A minibinder for a Campylobacter anatolicus DUF4376 protein

The starting design is an 86-residue helical minibinder that lays its third and fourth helices along a helix of its target, a DUF4376 domain-containing protein from Campylobacter anatolicus. Every structure and outcome here is computed, and none comes from an assay.

Target sequence: MKLYNIKDKKIEDIELININKSNMYVSFLNDDELVKNGYKRVVEEFYNGEINDSDEIIKEISQSETIYKITHKLKIKNLDELKEQKQKEFLEFFNKSIEKSTTNIEGIGQVDAGNQYLINISGLIAIAEHTNKNIDFMLANNEVVSLNLEQLNKVKAAIALKGAKLYQIKWRVFKDIKNAKTTDELNAISWSGEEIGVAQ

Starting design: MEEIKAEILEIVEELLEELTEEEQEEFRRLIEEFFTLVEEGNSDYGDAVFEIVKFLVEHREKFKDVDDEVDELIELLFELPERMMQ

Backbone model:
């Protein structure tokens, strides 16, 4: 049985205590008898609600004359902590979504517009310049088209503009989070996959 | 921070050589607006970055001999605000 030693200010796991030169099972003692012998009965209350991966459980200690109570409960976050959490949630969403972003080029089709594709298109342009040949290019729908240097430069331009738009959205969300003065204002800040132009 | 700003300005001077006087005036205006917003900590610099990239894309035919410089400028325009957020 877990008991709080009042003198030592420690929780101890005890089955027997010595009372008047006799060993007594602590389970036979009531709360007042335990206190008389220097102990409080430990009562532990666990948190039974929903918990998310980012949530933190804290211990809260309270005492009566006979009880040492440990309450596990969800940590209540202040506004600054809520802002940090919301930024993290947005960054996880944004980074995942940018990998799936696309942009349309009239006459060519939909192309992937994530950071990796900006790097890739610059490499393809370098090859096309050195070879004077068309480059086979994979569209977002996995179709392959043959693009000349002028068309590759149009793809790069569209990807660069999409990149600028994506950073604009990121910086707007960070601005709104920084400027929020209340939990209600913070909770009103939103974003969507449609705004970023990602696959559904 | 001053290092990235200096690199941006160096590249801008190279790109200006490819533009008409009217285009040079607009490009300088866009670049000045960007730096003003960044230095003020005004996160509307995202609008300024978009307008600069749009300008670069609209005049891309004029920059065909300096396309590596355009690429570097775009990278620096994204990098400077990211460092300022730290």
């Amino acid at each position: 049985m877990k008991l709080y030693n009042i003198k030592d200010k420690k929780i101890e796991d005890i089955e027997l205590i010595n009372i008047n030169k006799s060993n007594m099972y602590v389970s036979f003692l009531n709360d007042d008898e335990l206190v008389k012998n220097g102990y409080k009965r430990v009562v532990e209350e666990f948190y039974n609600g929903e918990i998310n991966d980012s949530d933190e459980i804290i211990k809260e200690i309270s005492q009566s004359e006979t009880i040492y109570k440990i309450t596990h409960k969800l940590k209540i976050k202040n506004l600054d902590e809520l802002k940090e959490q919301k930024q993290k949630e947005f960054l996880e969403f944004f980074n995942k979504s940018i990998e799936k972003s696309t942009t349309n080029i009239e006459g060519i089709g939909q192309v992937d517009a994530g950071n990796q594709y900006l790097i890739n298109i610059s490499g393809l342009i370098a090859i096309a310049e050195h070879t004077n040949k068309n480059i086979d290019f994979m569209l977002a729908n996995n179709e392959v088209v043959s693009l000349n240097l002028e068309q590759l430069n149009k793809v790069k331009a569209a990807i660069a503009l999409k990149g600028a738009k994506l950073y604009q959205i990121k910086w707007r969300v960070f601005k709104d989070i920084k400027n929020a003065k209340t939990t209600d204002e913070l909770n009103a800040i939103s974003w969507s996959g449609e705004e970023i132009g990602v696959a559904q | 921070m001053e290092e990235i700003k200096a690199e941006i300005l160096e590249i801008v001077e190279e790109l200006l050589e490819e533009l008409t006087e009217e285009e040079q005036e607009e490009f300088r205006r866009l670049i000045e607006e960007f730096f003003t917003l960044v230095e003020e900590g005004n996160s509307d610099y995202g609008d300024a970055v978009f307008e600069i990239v749009k300008f670069l894309v609209e005049h891309r035919e004029k920059f065909k001999d300096v396309d590596d410089e355009v690429d570097e400028l775009i990278e620096l325009l994204f990098e400077l605000p990211e460092r300022m957020m730290q």

Below, residues numbered above 100 are the target's and the rest are the binder's. The binder's Phe50, Val53, Val57 and Phe78 cover a largely nonpolar strip around target Leu161 and Ala164, while Tyr45, Val49, Pro81, Glu82 and Met85 surround target Trp171. Salt bridges join Asp71 to Lys156 and Glu82 to Lys170. This is the first working design, the best so far, on which each variant is built and against which it is judged.

With glutamate in place of Asp67 and proline in place of Glu82, is the binder predicted to lose grip? Yes, its grip loosens. Glu67 still sits near the like-charged target Glu129. Pro82 touches Trp171 but gives up glutamate's hydrogen bond to it, the salt bridge to Lys170 and the contact with Tyr167, and the binder shifts. Those losses, and proline's tendency to disrupt helices, probably explain the result.

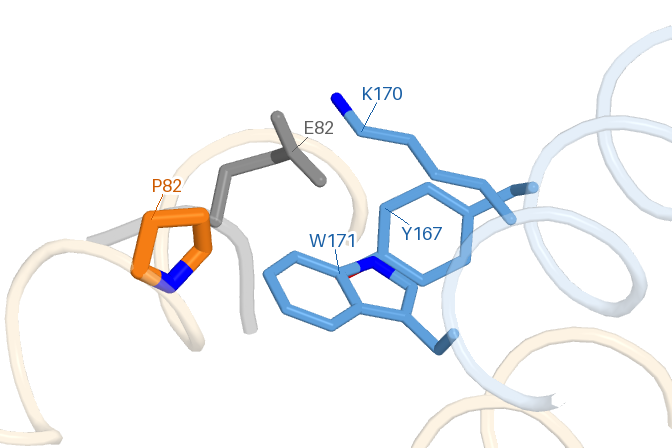
Proline in place of Glu82 beside target Tyr167, Lys170 and Trp171, with the old side chain gray, the new one orange and target residues blue. In every panel, a dashed line is a polar contact in that particular model; only those that persist from model to model count as bonds in the text.

True or false: leucine in place of Val57 with isoleucine in place of Pro81 costs predicted binding? True, and the loss is large. The binder docks differently: position 57 leaves Ala157 and Leu161 for Tyr167, Lys170 and Trp171, while position 81 moves from Trp171 to Leu161. One or both larger side chains may not fit the original arrangement.

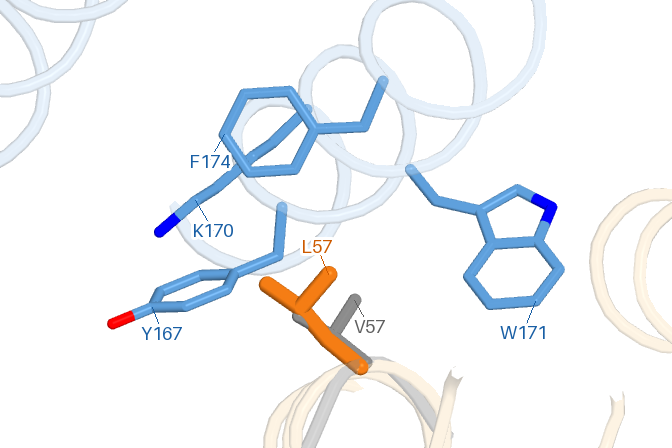
Leucine in place of Val57 near target Tyr167, Lys170 and Trp171, with the old binder overlaid on the new pose.

Can a variant with serine in place of Lys64 and tyrosine in place of Phe78 out-bind the working design in the model? Yes, it can, and both substitutions carry forward. Tyr78, on helix 4, keeps the ring's contacts with Ala164 and Tyr167 and adds a hydrogen bond to the backbone of Ala164. Loop position 64 makes no lasting target contact either way, so the new tyrosine hydroxyl is the likelier cause, though it is not tested alone.

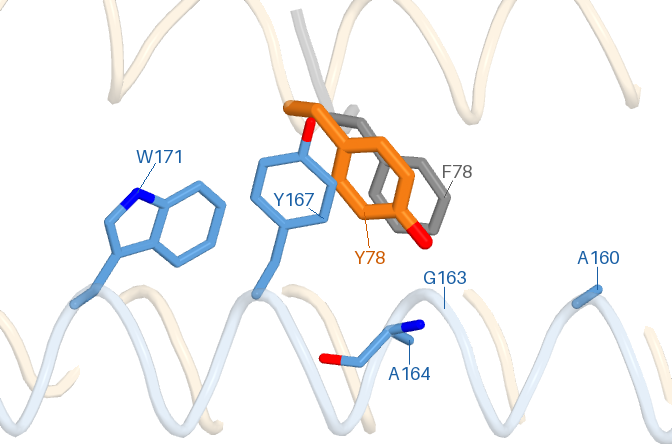
Tyrosine in place of Phe78 beside target Ala164, Tyr167 and Trp171.

For predicted binding, is asparagine in place of Tyr78 with leucine in place of Met85 an upgrade or a downgrade? A downgrade. The binder takes a different orientation, with Asn78 hydrogen-bonding to Gln168 and no ring left there to cover Ala164 and Tyr167. Leu85 loses methionine's contacts with Trp171 and Phe174. Reduced nonpolar packing is a plausible cause.

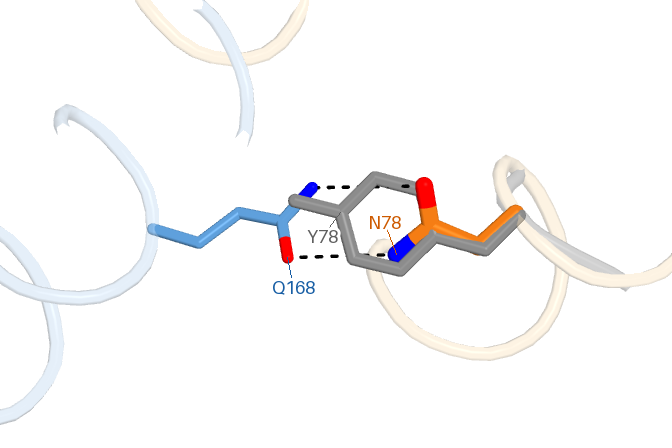
Asparagine in place of Tyr78 near target Gln168, with the old binder overlaid on the new pose.

Does glutamine in place of Asp44 with serine in place of Glu82 strengthen predicted binding? No, it gets far weaker. Asp44, on helix 3, only grazes Lys175, whereas Gln44 hydrogen-bonds to distant Asn153 in a rearranged complex. Short, neutral Ser82 keeps none of glutamate's contacts, which again suggests that the acid helps anchor the binder.

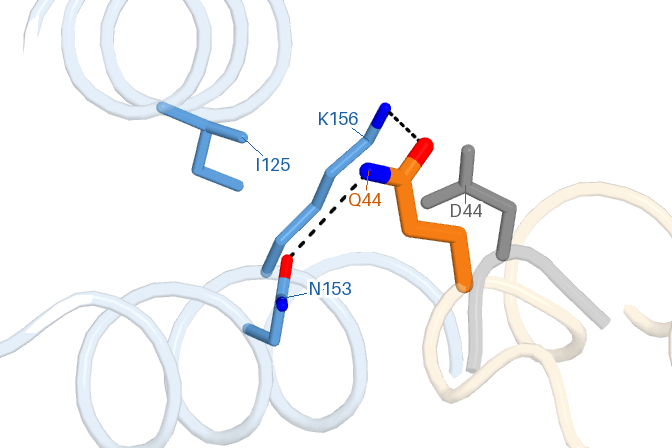
Glutamine in place of Asp44 near target Ile125, Asn153 and Lys156, with the old binder overlaid on the new pose.

With aspartate in place of Ser43 and phenylalanine in place of Gly46, would the modelled grip loosen? Yes, greatly. Position 43 still rests against Lys175, and Phe46 presses on Trp171, which glycine only brushes. However, Glu82 loses its hydrogen bond to Trp171, and Val53 leaves Ala160 and Leu161. The bulky ring may wedge the surfaces apart.

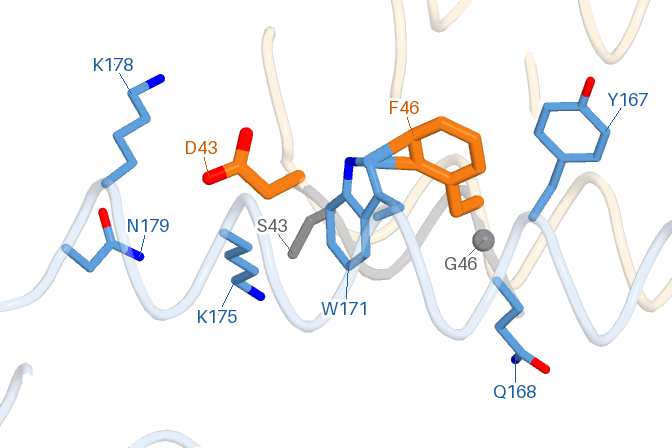
Aspartate in place of Ser43 and phenylalanine in place of Gly46 near target Gln168, Trp171 and Lys175.

True or false: tryptophan in place of Phe50 with glycine in place of Pro81 costs predicted binding? False; binding improves, and both join the working design. The broader ring keeps Leu161, Ala164 and Lys165 and also reaches Gln168. Gly81 hardly touches Trp171 and Val53 loses Ala160 and Leu161, but Met85 gains Lys170. Wider aromatic coverage, removal of a proline from helix 4, or both could be responsible.

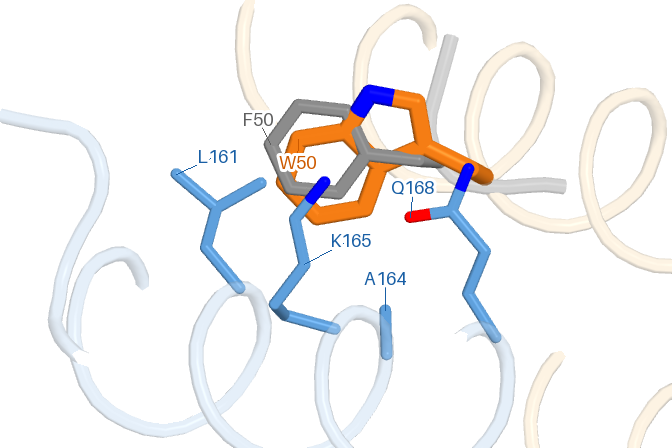
Tryptophan in place of Phe50 beside target Leu161, Ala164, Lys165 and Gln168.

Can a variant with arginine in place of Lys54 and serine in place of Asp71 out-bind the working design? No, it is predicted to fall far short. The binder shifts, taking position 54 from the edge of Leu161 to Tyr167. Ser71 trades the Lys156 salt bridge for hydrogen bonds to Trp171 and Lys175, several turns along the target helix. These new contacts apparently cannot compensate for the displacement.

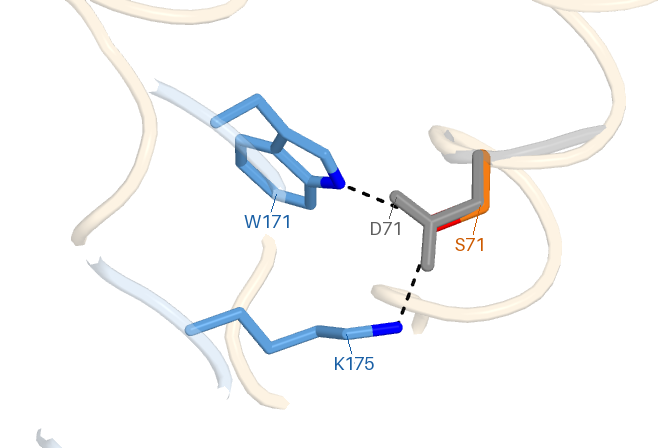
Serine in place of Asp71 near target Trp171 and Lys175, with the old binder overlaid on the new pose.

Is aspartate in place of Glu32 with serine in place of Met85 a predicted upgrade or downgrade? Neither; it is a sideways move, and the working design stays. Position 32, on helix 2, has no steady hold on the target in either form. Ser85 gives up most of methionine's contact with Lys170, Trp171 and Phe174, so that packing seems dispensable here.

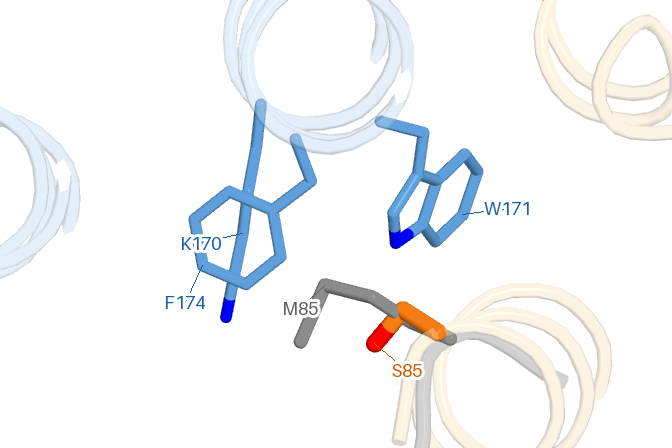
Serine in place of Met85 beside target Lys170, Trp171 and Phe174.

Does glutamine in place of Gly46 with phenylalanine in place of Tyr78 strengthen computed binding? No, it weakens sharply. The binder slides, bringing Gln46 onto Ala160 and Leu161 and pulling Ser43 off Lys175 and Tyr45 off Trp171. Phe78 still meets Ala164 but has no hydroxyl to bond with its backbone. Crowding at 46 and the missing bond may both contribute.

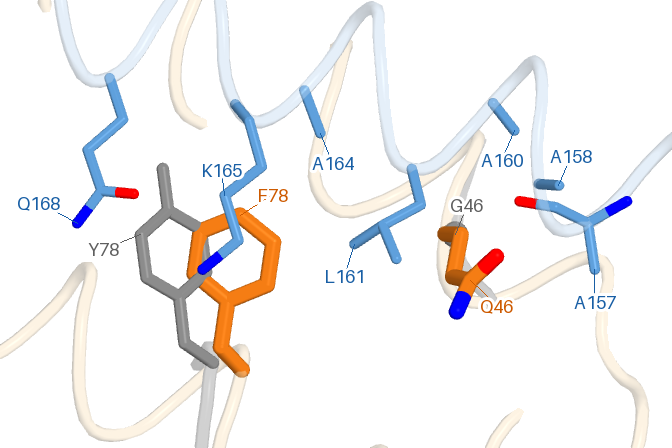
Phenylalanine in place of Tyr78 and glutamine in place of Gly46 near target Ala160, Leu161 and Ala164, with the old binder overlaid on the new pose.

With aspartate in place of Glu82 and serine in place of Met85, is the binder expected to lose grip? No, its grip stays about the same, and the variant is not adopted. The shorter acid loses packing against Tyr167 and Lys170 but keeps the Lys170 salt bridge and Trp171 hydrogen bond, which seem to matter more. Ser85 retains only Phe174, while Gly81's backbone gains a hydrogen bond to Trp171 and Asp67 pairs with Lys156.

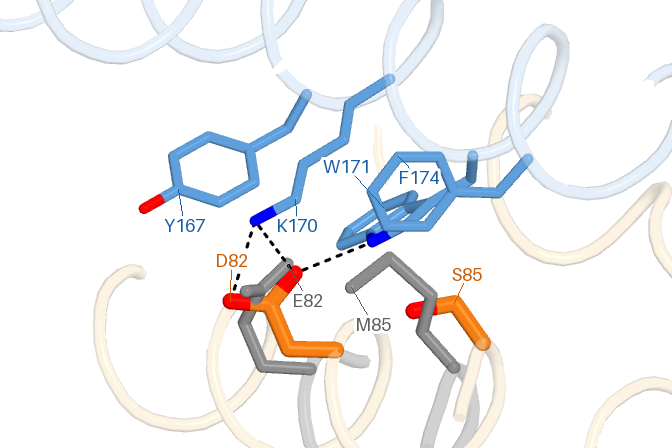
Aspartate in place of Glu82 and serine in place of Met85 beside target Tyr167, Lys170, Trp171 and Phe174.

True or false: glutamine in place of Arg60 with threonine in place of Asp71 costs predicted binding? False; binding is roughly retained, and the working design is unchanged. Position 60 moves from Ala157 to Asn153, hydrogen-bonding to its backbone. Thr71 lies against Leu118 and Ile119 and hydrogen-bonds to Ser122 and Lys156. Asp67 takes over the Lys156 salt bridge, perhaps offsetting the charge lost at 71.

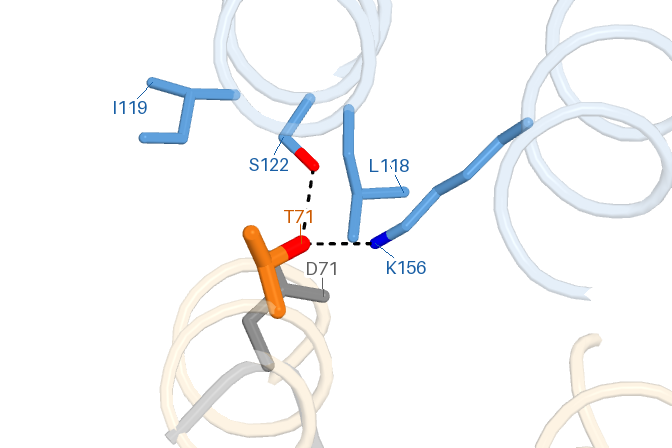
Threonine in place of Asp71 beside target Leu118, Ile119, Ser122 and Lys156.

Can a variant with arginine in place of Ser64 and alanine in place of Gly81 out-bind the working design? No, the prediction is a tie, and neither is kept. The binder sits differently, with Ala81 on Leu161 instead of near Trp171, and the formerly free position 64 bringing a positive charge close to Lys178. The contacts do not explain the tie.

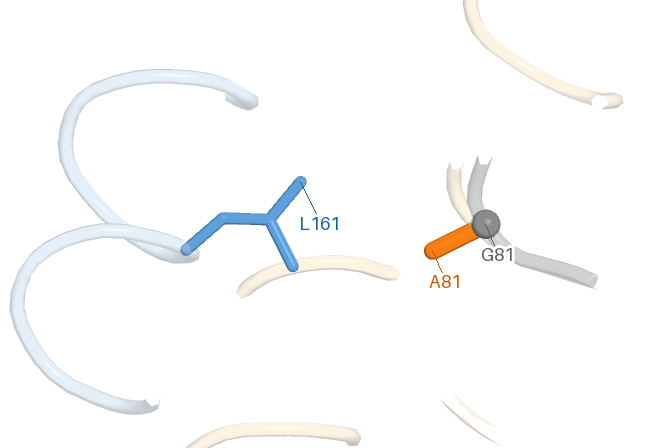
Alanine in place of Gly81 near target Leu161, with the old binder overlaid on the new pose.

Is a variant with tyrosine in place of Trp50, alanine in place of Leu77 and aspartate in place of Glu82 a predicted upgrade or downgrade? An upgrade, and all three carry forward. Tyr50 keeps Leu161, Ala164 and Lys165 but releases Gln168, and position 77 only skims Trp171 before and after. Asp82 keeps the salt bridge and hydrogen bond, and Gly81's backbone again bonds to Trp171, perhaps because the shorter acid allows a closer approach. Arg60 moves to Asn153, Asp67 escapes the like-charged Glu129, and Asp71 loses its salt bridge. No single substitution can take the credit.

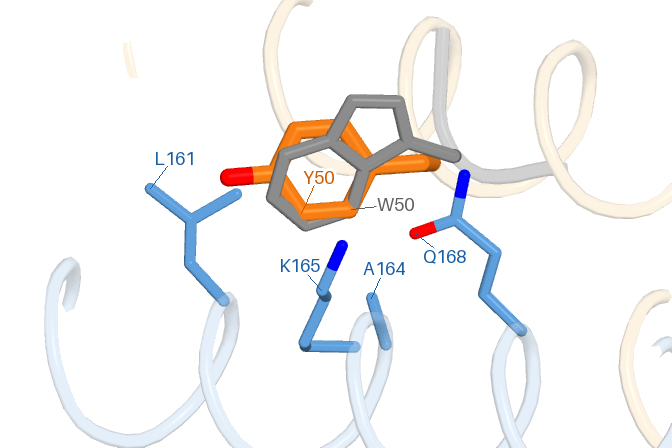
Tyrosine in place of Trp50 beside target Leu161, Ala164, Lys165 and Gln168.

Do leucine in place of Val57, lysine in place of Asp67 and lysine in place of Asp82 strengthen predicted binding? No, it becomes far weaker. The binder cannot be placed reliably, so its new contacts are unknown. Lysines might repel target Lys156 and Lys170, which the aspartates lie near, and leucine may fit against Ala157 and Leu161 less well than valine.

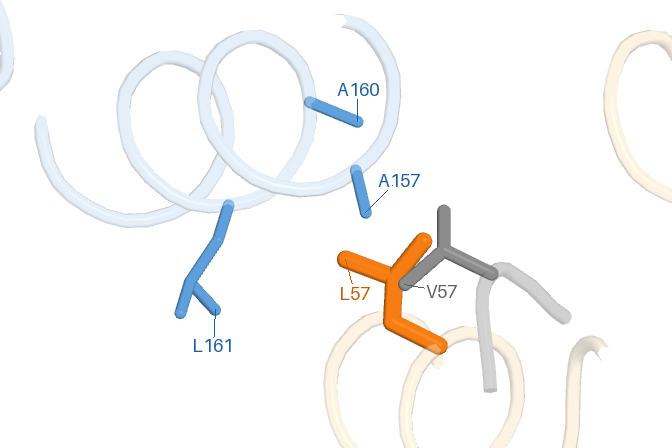
Leucine in place of Val57, shown with target Ala157, Ala160 and Leu161.

The best design overall differs from the start by Tyr50, Ser64, Ala77, Tyr78, Gly81 and Asp82. It is predicted to bind far better, with a confidently modelled interface.

Final design: MEEIKAEILEIVEELLEELTEEEQEEFRRLIEEFFTLVEEGNSDYGDAVYEIVKFLVEHREKFSDVDDEVDELIELAYELGDRMMQ

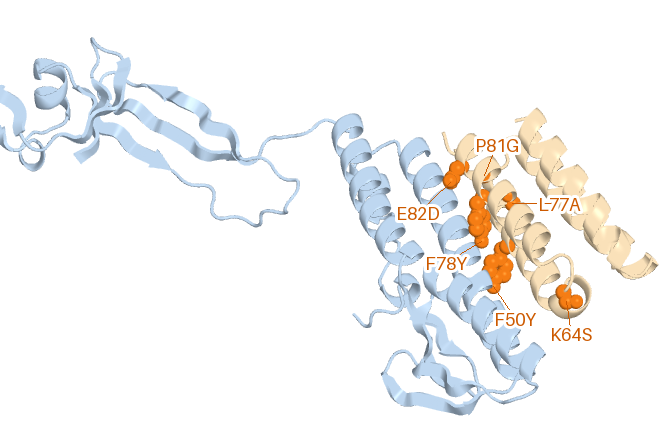
The final complex, with the target pale blue, the binder pale orange and side chains that differ from the start as orange spheres.

The predictions favor a binder that covers the target's Leu161 and Ala164 strip with an aromatic ring at 50, compact valines at 53 and 57, and a tyrosine at 78 that hydrogen-bonds to the backbone. Around target Trp171 they favor packing from Tyr45 and Val49, a small residue at 81, and an acid at 82 that also pairs with Lys170. Ser43 and Asp47 add hydrogen bonds to Lys175 and Gln168, while positions 32, 60 and 64 and the packing of Met85 appear less important. Every variant combines substitutions, so the cautions are inferences: avoid bulk at 46, leucine at 57, loss of the tyrosine at 78 and loss of the negative charge at 82.